# Design review: an antibody Fv against a putative quinol monooxygenase

## The starting design and how it sits

The starting design is an antibody Fv that lies across helices and neighbouring strands of a putative quinol monooxygenase from Marinicaulis sp. Every structure and outcome here is computed, and none has been measured.

Target sequence: MFNVLNRITCVAGERERVASIIAESAKALPGCRLYAVSLDRQDENAIWVYEVWASEQHHAESLKLDSIQQAMMAARDSITGAERIFAADSFSMTGDNF

Starting design: VH: EVQLQQSGAELVRAGSSVKMSCKASGYTFTDWAMNWVKQRPGQGLEWIGYIYNDDGKTKYNEKFKGKTTLTVDKSSSTAYMQLRSLTSEDSAVYFCAREDVEKPEWPEEYWGQGTTLTVSS VL: DIQMTQTTSSLSASLGDRVTISCRASQDIFGNLNWYQQKPDGTVKLLIYYGDDLYSGVPSRFSGSGSGTDYSLTISNLEQEDIATYFCQQGLFTPPTFGGGTKLEIK

The two are predicted to dock like this:
């Protein structure tokens, strides 16, 4: 499976709104196995988004969906940075969703 | 059939103002927005701003606030860009390009032919 | 503002060649990368959107690739009409920003 981790940095005071937009957009995405939105414990303006997809193609296709594009448009003015931390292939996965 | 016809080349003195036009045809003008883009000779492209053709609301690149005013005339399906306090840095080709109001970050499919502005001392 | 970098400002190639033009964003743009062609007469046309989607009417010898911050435009089987300057652009974050362009010449 295809894994990606992003760090999103927000305008001061906007983190919760941005996190909510991202989380709502992730409902029922084709090929999405895990979509975890987390608030950084040290930087009050940072969000971590960890995603697991059936394939890299499913992830790439998800970015073109109208719902995802609308979420990006809604959040973009409140985002000050977006860094891809890694992209990786799953070796093994254990959990209730796997 | 979508066409954007821009006004002709302008030669103007530094310190003055200029207003150029972009006439749209082949679509319902008020359902769309209009982008404006600057290109200095031999250089890249800079986004100036856009205007919603229905209500006249604008968004400007901060770099061009105070320099640029965007307007529309719905009755003639024409968008206008005014540049003020002209300097040699304003010498460029200026393009209009149609933007989708429902997908305002969708790539610009239709571009005008460009208006060349030359600012003389 | 997001910086869009095309490190190659000009490129010479022969007819029939395969060329690749690179573009890098200063942050992740989530596949929102467009390619434009500007002919010597100044005419601007859209080639590729969403990183790899070919615009209607564009020859299939043009293709886009990349993700995250790194994107490429590939022209296979180079033709005389491909003499142009090629610009990448991100449109997701305000202000929309363009790369500096890559001028393609045929030798």
């Amino acid at each position: 499976m295809f894994n990606v981790l992003n760090r999103i940095t927000c305008v001061a005071g906007e983190r919760e709104r941005v996190a909510s937009i991202i989380a709502e957009s992730a409902k029922a995405l084709p090929g999405c196995r895990l979509y975890a939105v987390s608030l950084d414990r040290q930087d009050e303006n940072a969000i971590w988004v960890y995603e697991v997809w059936a394939s890299e193609q499913h992830h790439a296709e998800s970015l073109k969906l109208d719902s995802i594009q609308q979420a990006m448009m809604a959040a973009r003015d409140s985002i000050t940075g977006a860094e891809r931390i890694f992209a990786a292939d799953s070796f093994s996965m254990t959990g209730d969703n796997f | 059939e979508v066409q954007l016809q821009q006004s002709g080349a302008e030669l103007v003195r530094a310190g003055s103002s200029v207003k150029m036009s972009c006439k749209a045809s082949g679509y319902t003008f008020t359902d769309w927005a209009m982008n404006w883009v600057k290109q200095r000779p031999g250089q890249g492209l800079e986004w100036i701003g856009y205007i919603y053709n229905d209500d006249g609301k604008t968004k400007y690149n901060e770099k061009f606030k105070g320099k640029t005013t965007l307007t529309v005339d719905k009755s003639s399906s024409t968008a206008y860009m005014q540049l003020r306090s002209l300097t040699s840095e304003d010498s460029a080709v200026y393009f209009c390009a149609r933007e989708d109001v429902e997908k305002p970050e969708w790539p610009e499919e239709y571009w005008g032919q460009g208006t060349t502005l030359t600012v003389s001392s | 503002d997001i910086q869009m970098t095309q490190t190659t400002s000009s490129l010479s190639a022969s007819l029939g060649d395969r060329v690749t033009i690179s573009c890098r964003a200063s942050q992740d743009i989530f596949g929102n990368l467009n390619w434009y062609q500007q002919k010597p007469d100044g005419t601007v046309k859209l080639l590729i959107y969403y990183g790899d989607d070919l615009y209607s009417g564009v020859p299939s010898r043009f293709s886009g690739s990349g993700s995250g911050t790194d994107y490429s435009l590939t022209i296979s089987n180079l033709e005389q009409e491909d003499i142009a300057t090629y610009f990448c652009q991100q449109g997701l974050f305000t202000p929309p920003t363009f790369g500096g362009g890559t001028k393609l010449e045929i030798k």

Residues are numbered sequentially along each chain. Binder residues are marked heavy or light, and all others belong to the target.

The light chain supplies most of the interface. Light F30 rests against target L63, M72 and A82, light L92 against M72, and light F93 against R76 and I79. Light Y50 lies on K64 and Q69. Salt bridges join light D52 and D53 to target K64, light D28 to R84, and heavy K59 to D77.

## The light-chain loops at K64, Q69 and M72

When light D52→G is applied, predicted binding should weaken sharply relative to the parent, the best design so far. The aspartate pairs with K64, whereas the mutant cannot be placed reliably. Losing the charge is a plausible cause, although glycine may also loosen the loop.

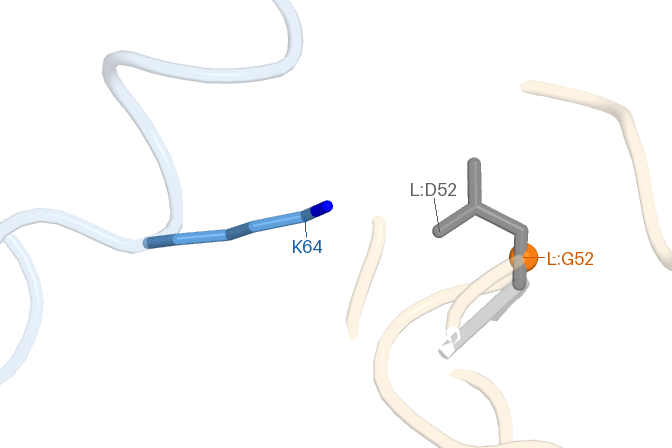
Light D52→G beside target K64, with the old side chain in gray, the new residue in orange and the target in blue. These views use one predicted model apiece and draw its polar contacts as dashes; the text follows the consensus of the predictions, so the two can differ.

The predicted affinity class for light L92→F is compromised. The leucine touches M72 and hydrogen-bonds through its backbone to R76. Phenylalanine leaves the pose uncertain, perhaps because a rigid ring fits this space less well than a branched chain.

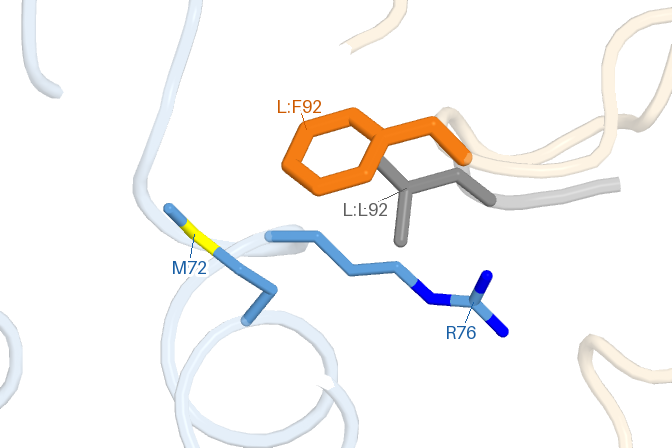
Light L92→F with target M72 and R76.

In silico, the light F30→V mutant's affinity falls far below the parent's. The ring spans L63, M72 and A82, and with valine no dependable pose emerges. Valine is also hydrophobic, but probably too short to cover that patch.

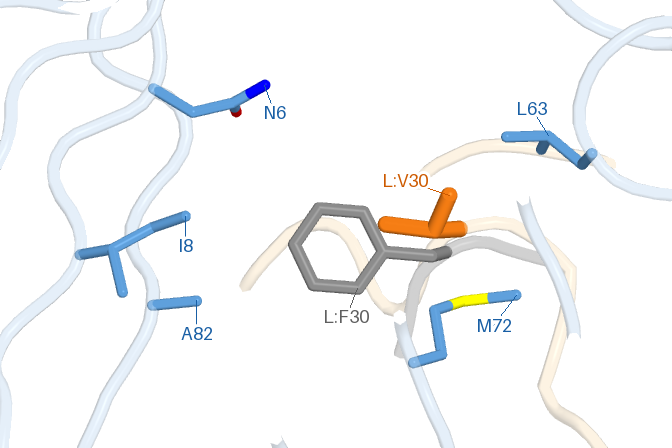
Light F30→V with target L63, M72 and A82.

With light N32→F and light G91→S applied together, modelled binding should be much weaker. Phenylalanine cannot reproduce the asparagine's hydrogen bond to Q69, and serine adds a side chain where glycine only grazes R76. The mutant's placement is uncertain, and either mutation could be responsible.

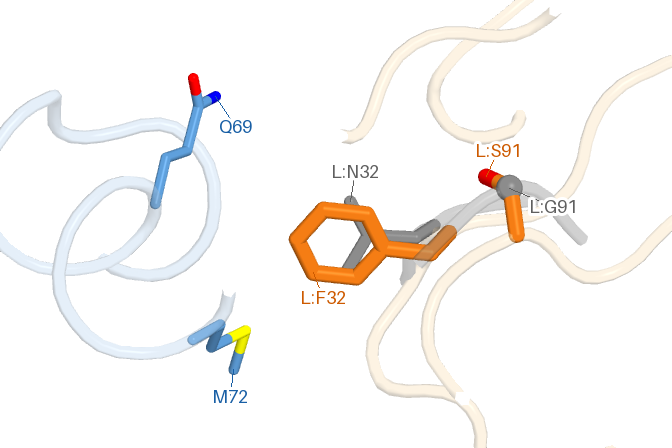
Light N32→F and G91→S with target Q69 and M72.

## Around R76 and the neighbouring strands

For heavy A33→K with light T94→L, the predicted affinity class is improved. The threonine merely brushes R76 and D77, while leucine settles against R76, plausibly along its aliphatic stem. Heavy position 33 has no lasting target contact before or after, and light Q27 loses its packing on G81. The contacts point to the leucine, but neither mutation is tested alone. Both carry forward in the new parent.

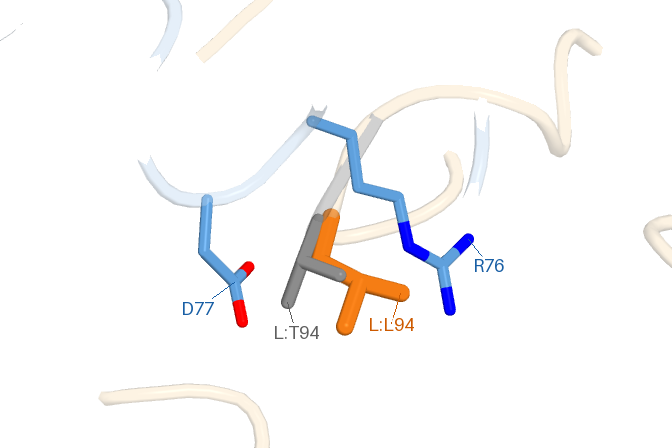
Light T94→L with target R76 and D77.

Computed affinity for light D28→K declines steeply from the parent's. The aspartate forms a salt bridge with R84 and sits against A82, their backbones hydrogen-bonded. The lysine mutant finds no clear pose, consistent with repulsion from R84 replacing attraction.

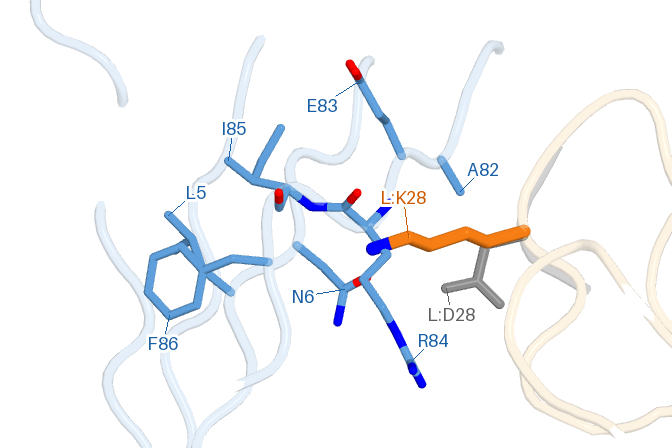
Light D28→K laid onto the parent's pose, near target N6, A82 and R84.

When heavy P104→V and light F30→L are combined, binding is expected to weaken greatly. The proline lies on Q69, Q70 and M73, and the phenylalanine on L63, M72 and A82. The mutant gives no trustworthy arrangement. This echoes the earlier loss of the light F30 ring, though removing proline may contribute.

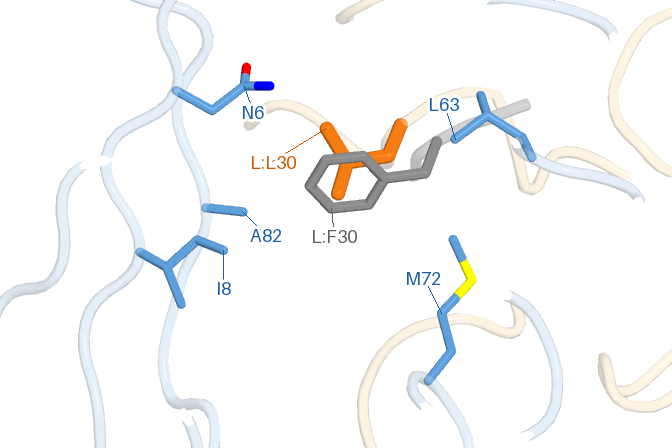
Light F30→L with target L63, M72 and A82.

The modelled affinity class for light G31→L with light F93→L is improved. Where glycine hardly reaches L63, light L31 packs against L63 and K64. Light position 93 moves from R76 to I79, T80 and G81. The whole pose shifts: heavy Y50 hydrogen-bonds to D77, and heavy K33 forms a salt bridge with D77 while approaching the like-charged R76. Light D28 loses its backbone bond to A82, and light F30 leaves L63 and M72. The new contacts seem to outweigh these losses, though the credit cannot be divided. Both leucines join the parent.

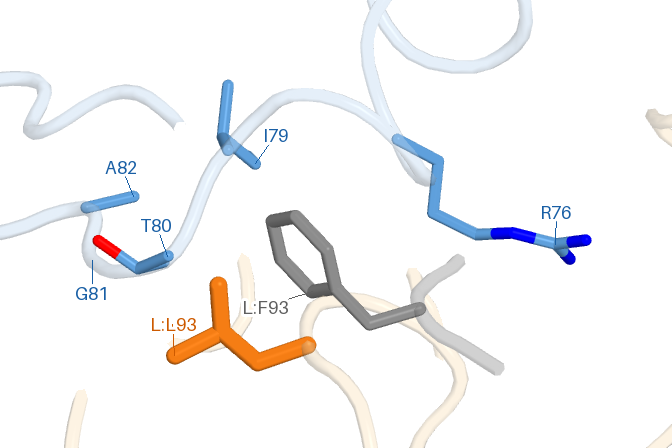
Light F93→L with target R76, I79, T80 and G81.

In silico, heavy K33→Y with light L93→Y drops affinity far below the parent's. The pair removes the lysine that bridges to D77 and puts a bulky ring where leucine meets I79, T80 and G81. Lost charge pairing or crowding could explain this, but there is no reliable pose to judge from.

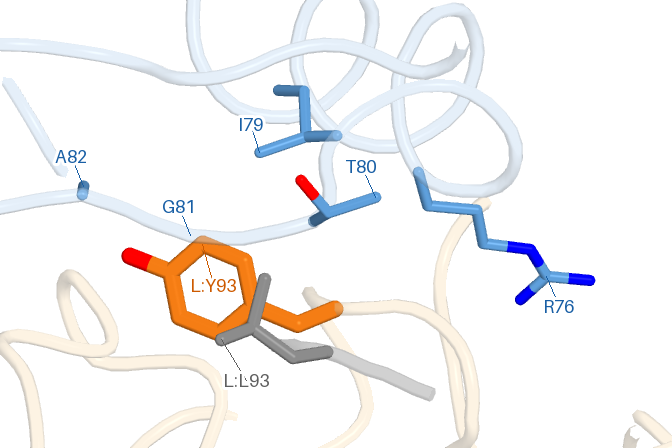
Light L93→Y with target I79, T80 and G81.

## Heavy CDR3 and light CDR1 and CDR2

When heavy K103→D is applied, predicted binding should persist about unchanged. Neither residue steadily touches the target, which probably explains why reversing the charge matters little. Light Y50 loses its packing on K64, and the parent is retained.

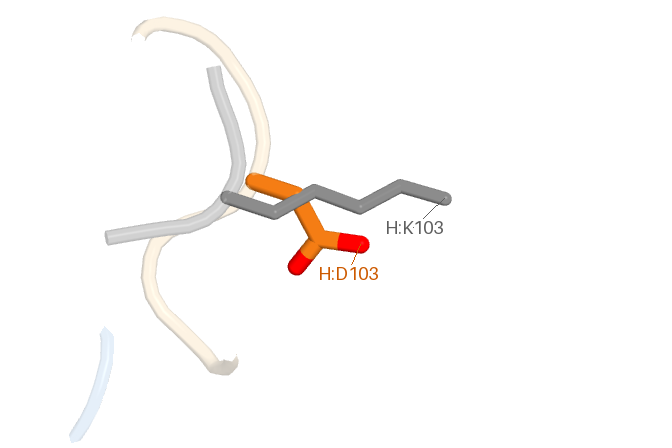
Heavy K103→D, with no target residue close enough to draw.

The predicted affinity class for light D28→K with light Y50→R is severely compromised. Light D28 now only skims R84, but lysine presses a like charge against it. The tyrosine covers L63, K64, Q69 and M72 and hydrogen-bonds to the L63 backbone; arginine keeps Q69 and adds a salt bridge to D66. Light F30 trades A82 for M72. The new bridge apparently cannot offset the repulsion, the lost packing, or both.

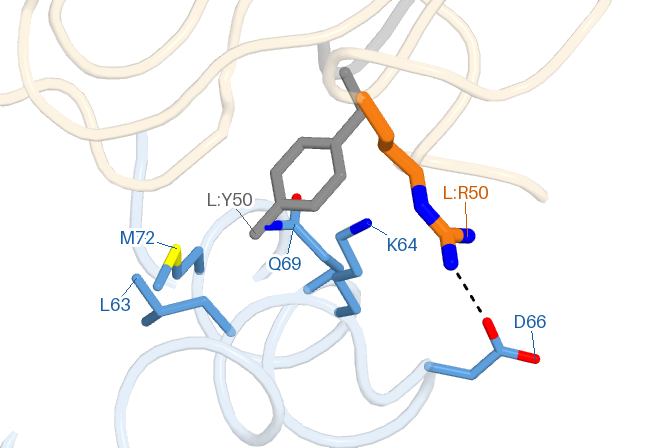
Light Y50→R with target L63, K64, D66, Q69 and M72.

Computed affinity for heavy E105→P with light P96→L is on par with the parent's. Heavy position 105 exchanges packing on M73 for a hydrogen bond from its backbone to R76, and light position 96, previously out of steady contact, just reaches R76. Heavy P104 gains Q69, and heavy W106 gains M73 and R76. Packing is lost between heavy Y50 and D77, light Y50 and M72, and light L92 and A82. These changes appear to cancel, and neither mutation is kept.

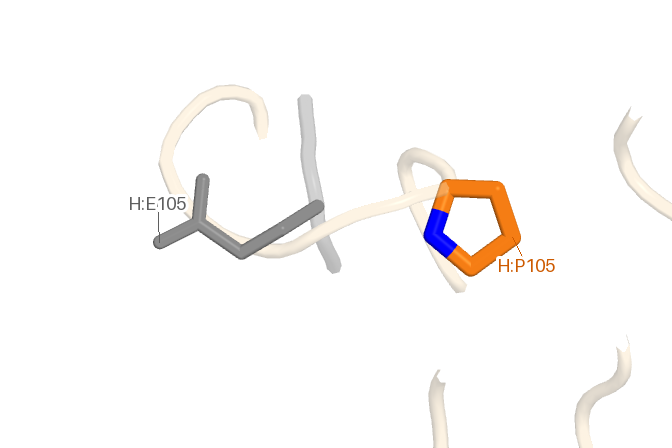
Heavy E105→P, with the parent laid onto the new pose and no target residue near enough to draw.

With light F30→H applied, binding is predicted to weaken drastically. In this parent the phenylalanine lies against A82 and R84, while the histidine mutant has no well-defined placement. A smaller, more polar ring seems a poor substitute.

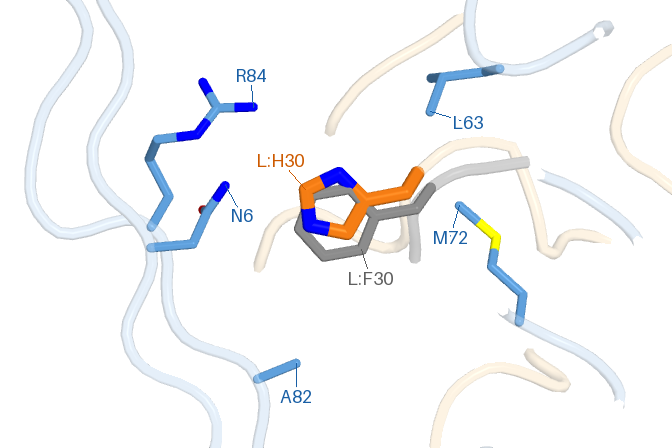
Light F30→H with target L63, M72, A82 and R84.

For heavy K103→D with light F30→H, the computed affinity class is badly compromised. Heavy K103 has no steady contact to lose, the phenyl ring on A82 and R84 is replaced, and the pose is again unresolved. The single mutants implicate the histidine.

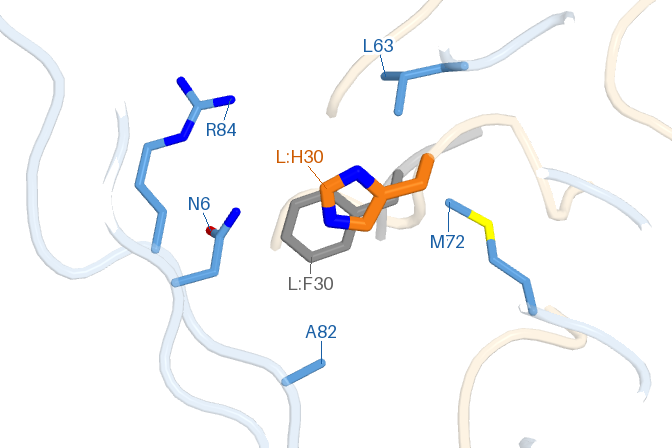
Light F30→H in the double mutant, with target M72, A82 and R84.

In silico, heavy K103→D with heavy P104→L roughly matches the parent's affinity. Heavy position 103 stays off the target, and leucine meets M73 as proline does, suggesting that this contact does not require proline's ring. The parent stands.

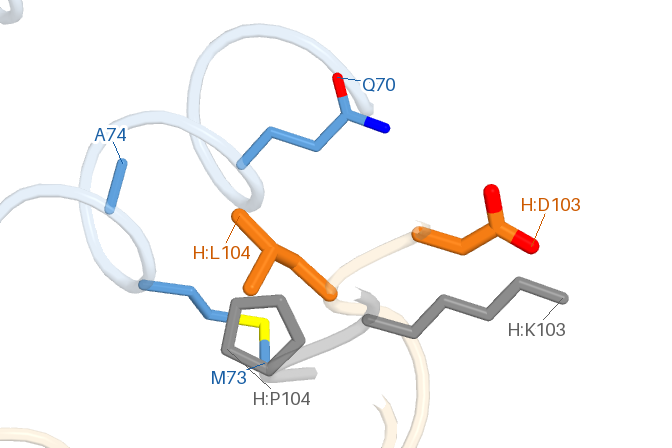
Heavy P104→L and K103→D with target Q70, M73 and A74.

## Light CDR2 against the helical face

When light Y50→W is applied, predicted binding should strengthen. Tryptophan gives up tyrosine's hydrogen bond to L63 and its packing on L63 and K64. It keeps Q69 and M72, reaches M73, and hydrogen-bonds through its backbone to K64. Light F30 also regains M72. The broader ring plausibly suits the flexible, nonpolar methionines, and this mutant becomes the parent.

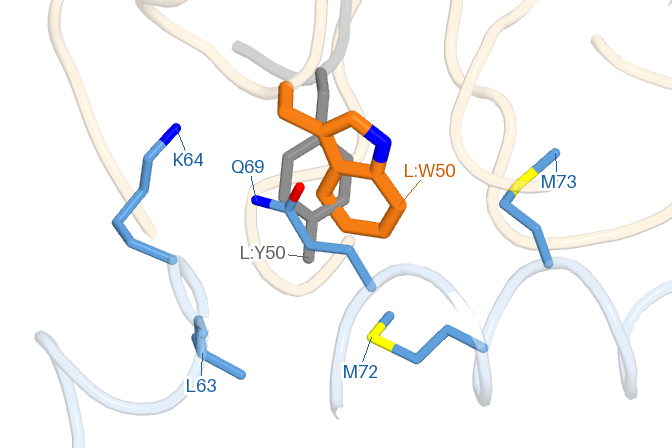
Light Y50→W with target L63, K64, Q69, M72 and M73.

The predicted affinity class for light D52→E is essentially unaltered. Glutamate preserves the salt bridge and adds packing on K64, but that lysine loses its bonds to light W50 and light D53. The longer acid seems only to redistribute contacts, and it is not carried forward.

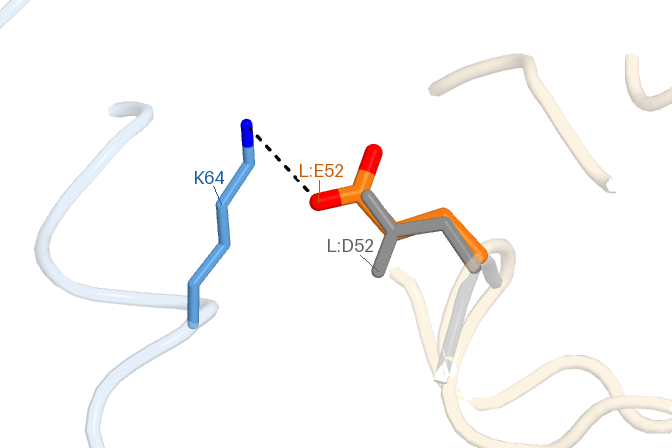
Light D52→E with target K64.

## The interface as a whole

The best design carries heavy A33→K and light G31→L, Y50→W, F93→L and T94→L. Its predicted binding is far better than the starting design's, and its interface is modelled with confidence.

Final design: VH: EVQLQQSGAELVRAGSSVKMSCKASGYTFTDWKMNWVKQRPGQGLEWIGYIYNDDGKTKYNEKFKGKTTLTVDKSSSTAYMQLRSLTSEDSAVYFCAREDVEKPEWPEEYWGQGTTLTVSS VL: DIQMTQTTSSLSASLGDRVTISCRASQDIFLNLNWYQQKPDGTVKLLIYWGDDLYSGVPSRFSGSGSGTDYSLTISNLEQEDIATYFCQQGLLLPPTFGGGTKLEIK

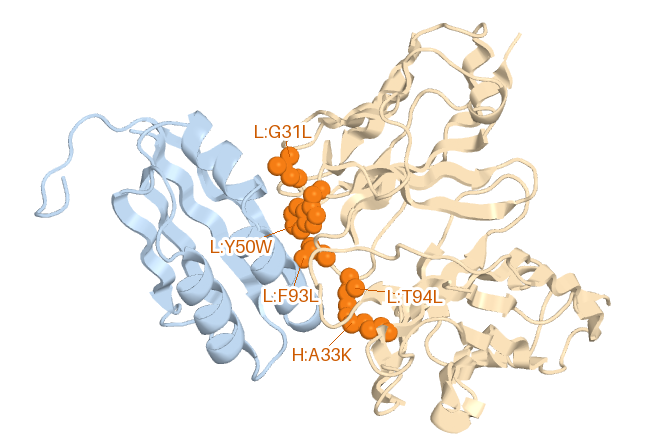
The final complex, with the target in pale blue, the binder in pale orange and side chains that differ from the start as orange spheres.

The predictions favor a hydrophobic light-chain centre: phenylalanine at light 30 over L63, M72 and A82, and tryptophan at light 50 over Q69, M72 and M73. Leucines at light 31, 92, 93 and 94 extend the packing, although those at 31, 93 and 94 are supported only by paired mutations.

Around this centre, they favor complementary polar groups. Acids at light 52 and 53 meet K64, with either aspartate or glutamate serving at light 52. Heavy E99 pairs with R76, while heavy Y50 and heavy K59 hydrogen-bond to D77. Heavy 103 to 105 accept some substitutions without a predicted gain.

The predictions argue against smaller or more polar residues at light 30, glycine at light 52, phenylalanine at light 92, and lysine at light 28 facing R84. Arginine at light 50, phenylalanine at light 32, serine at light 91, valine at heavy 104, and tyrosine at heavy 33 or light 93 also warrant caution, though each appears only in a double mutant.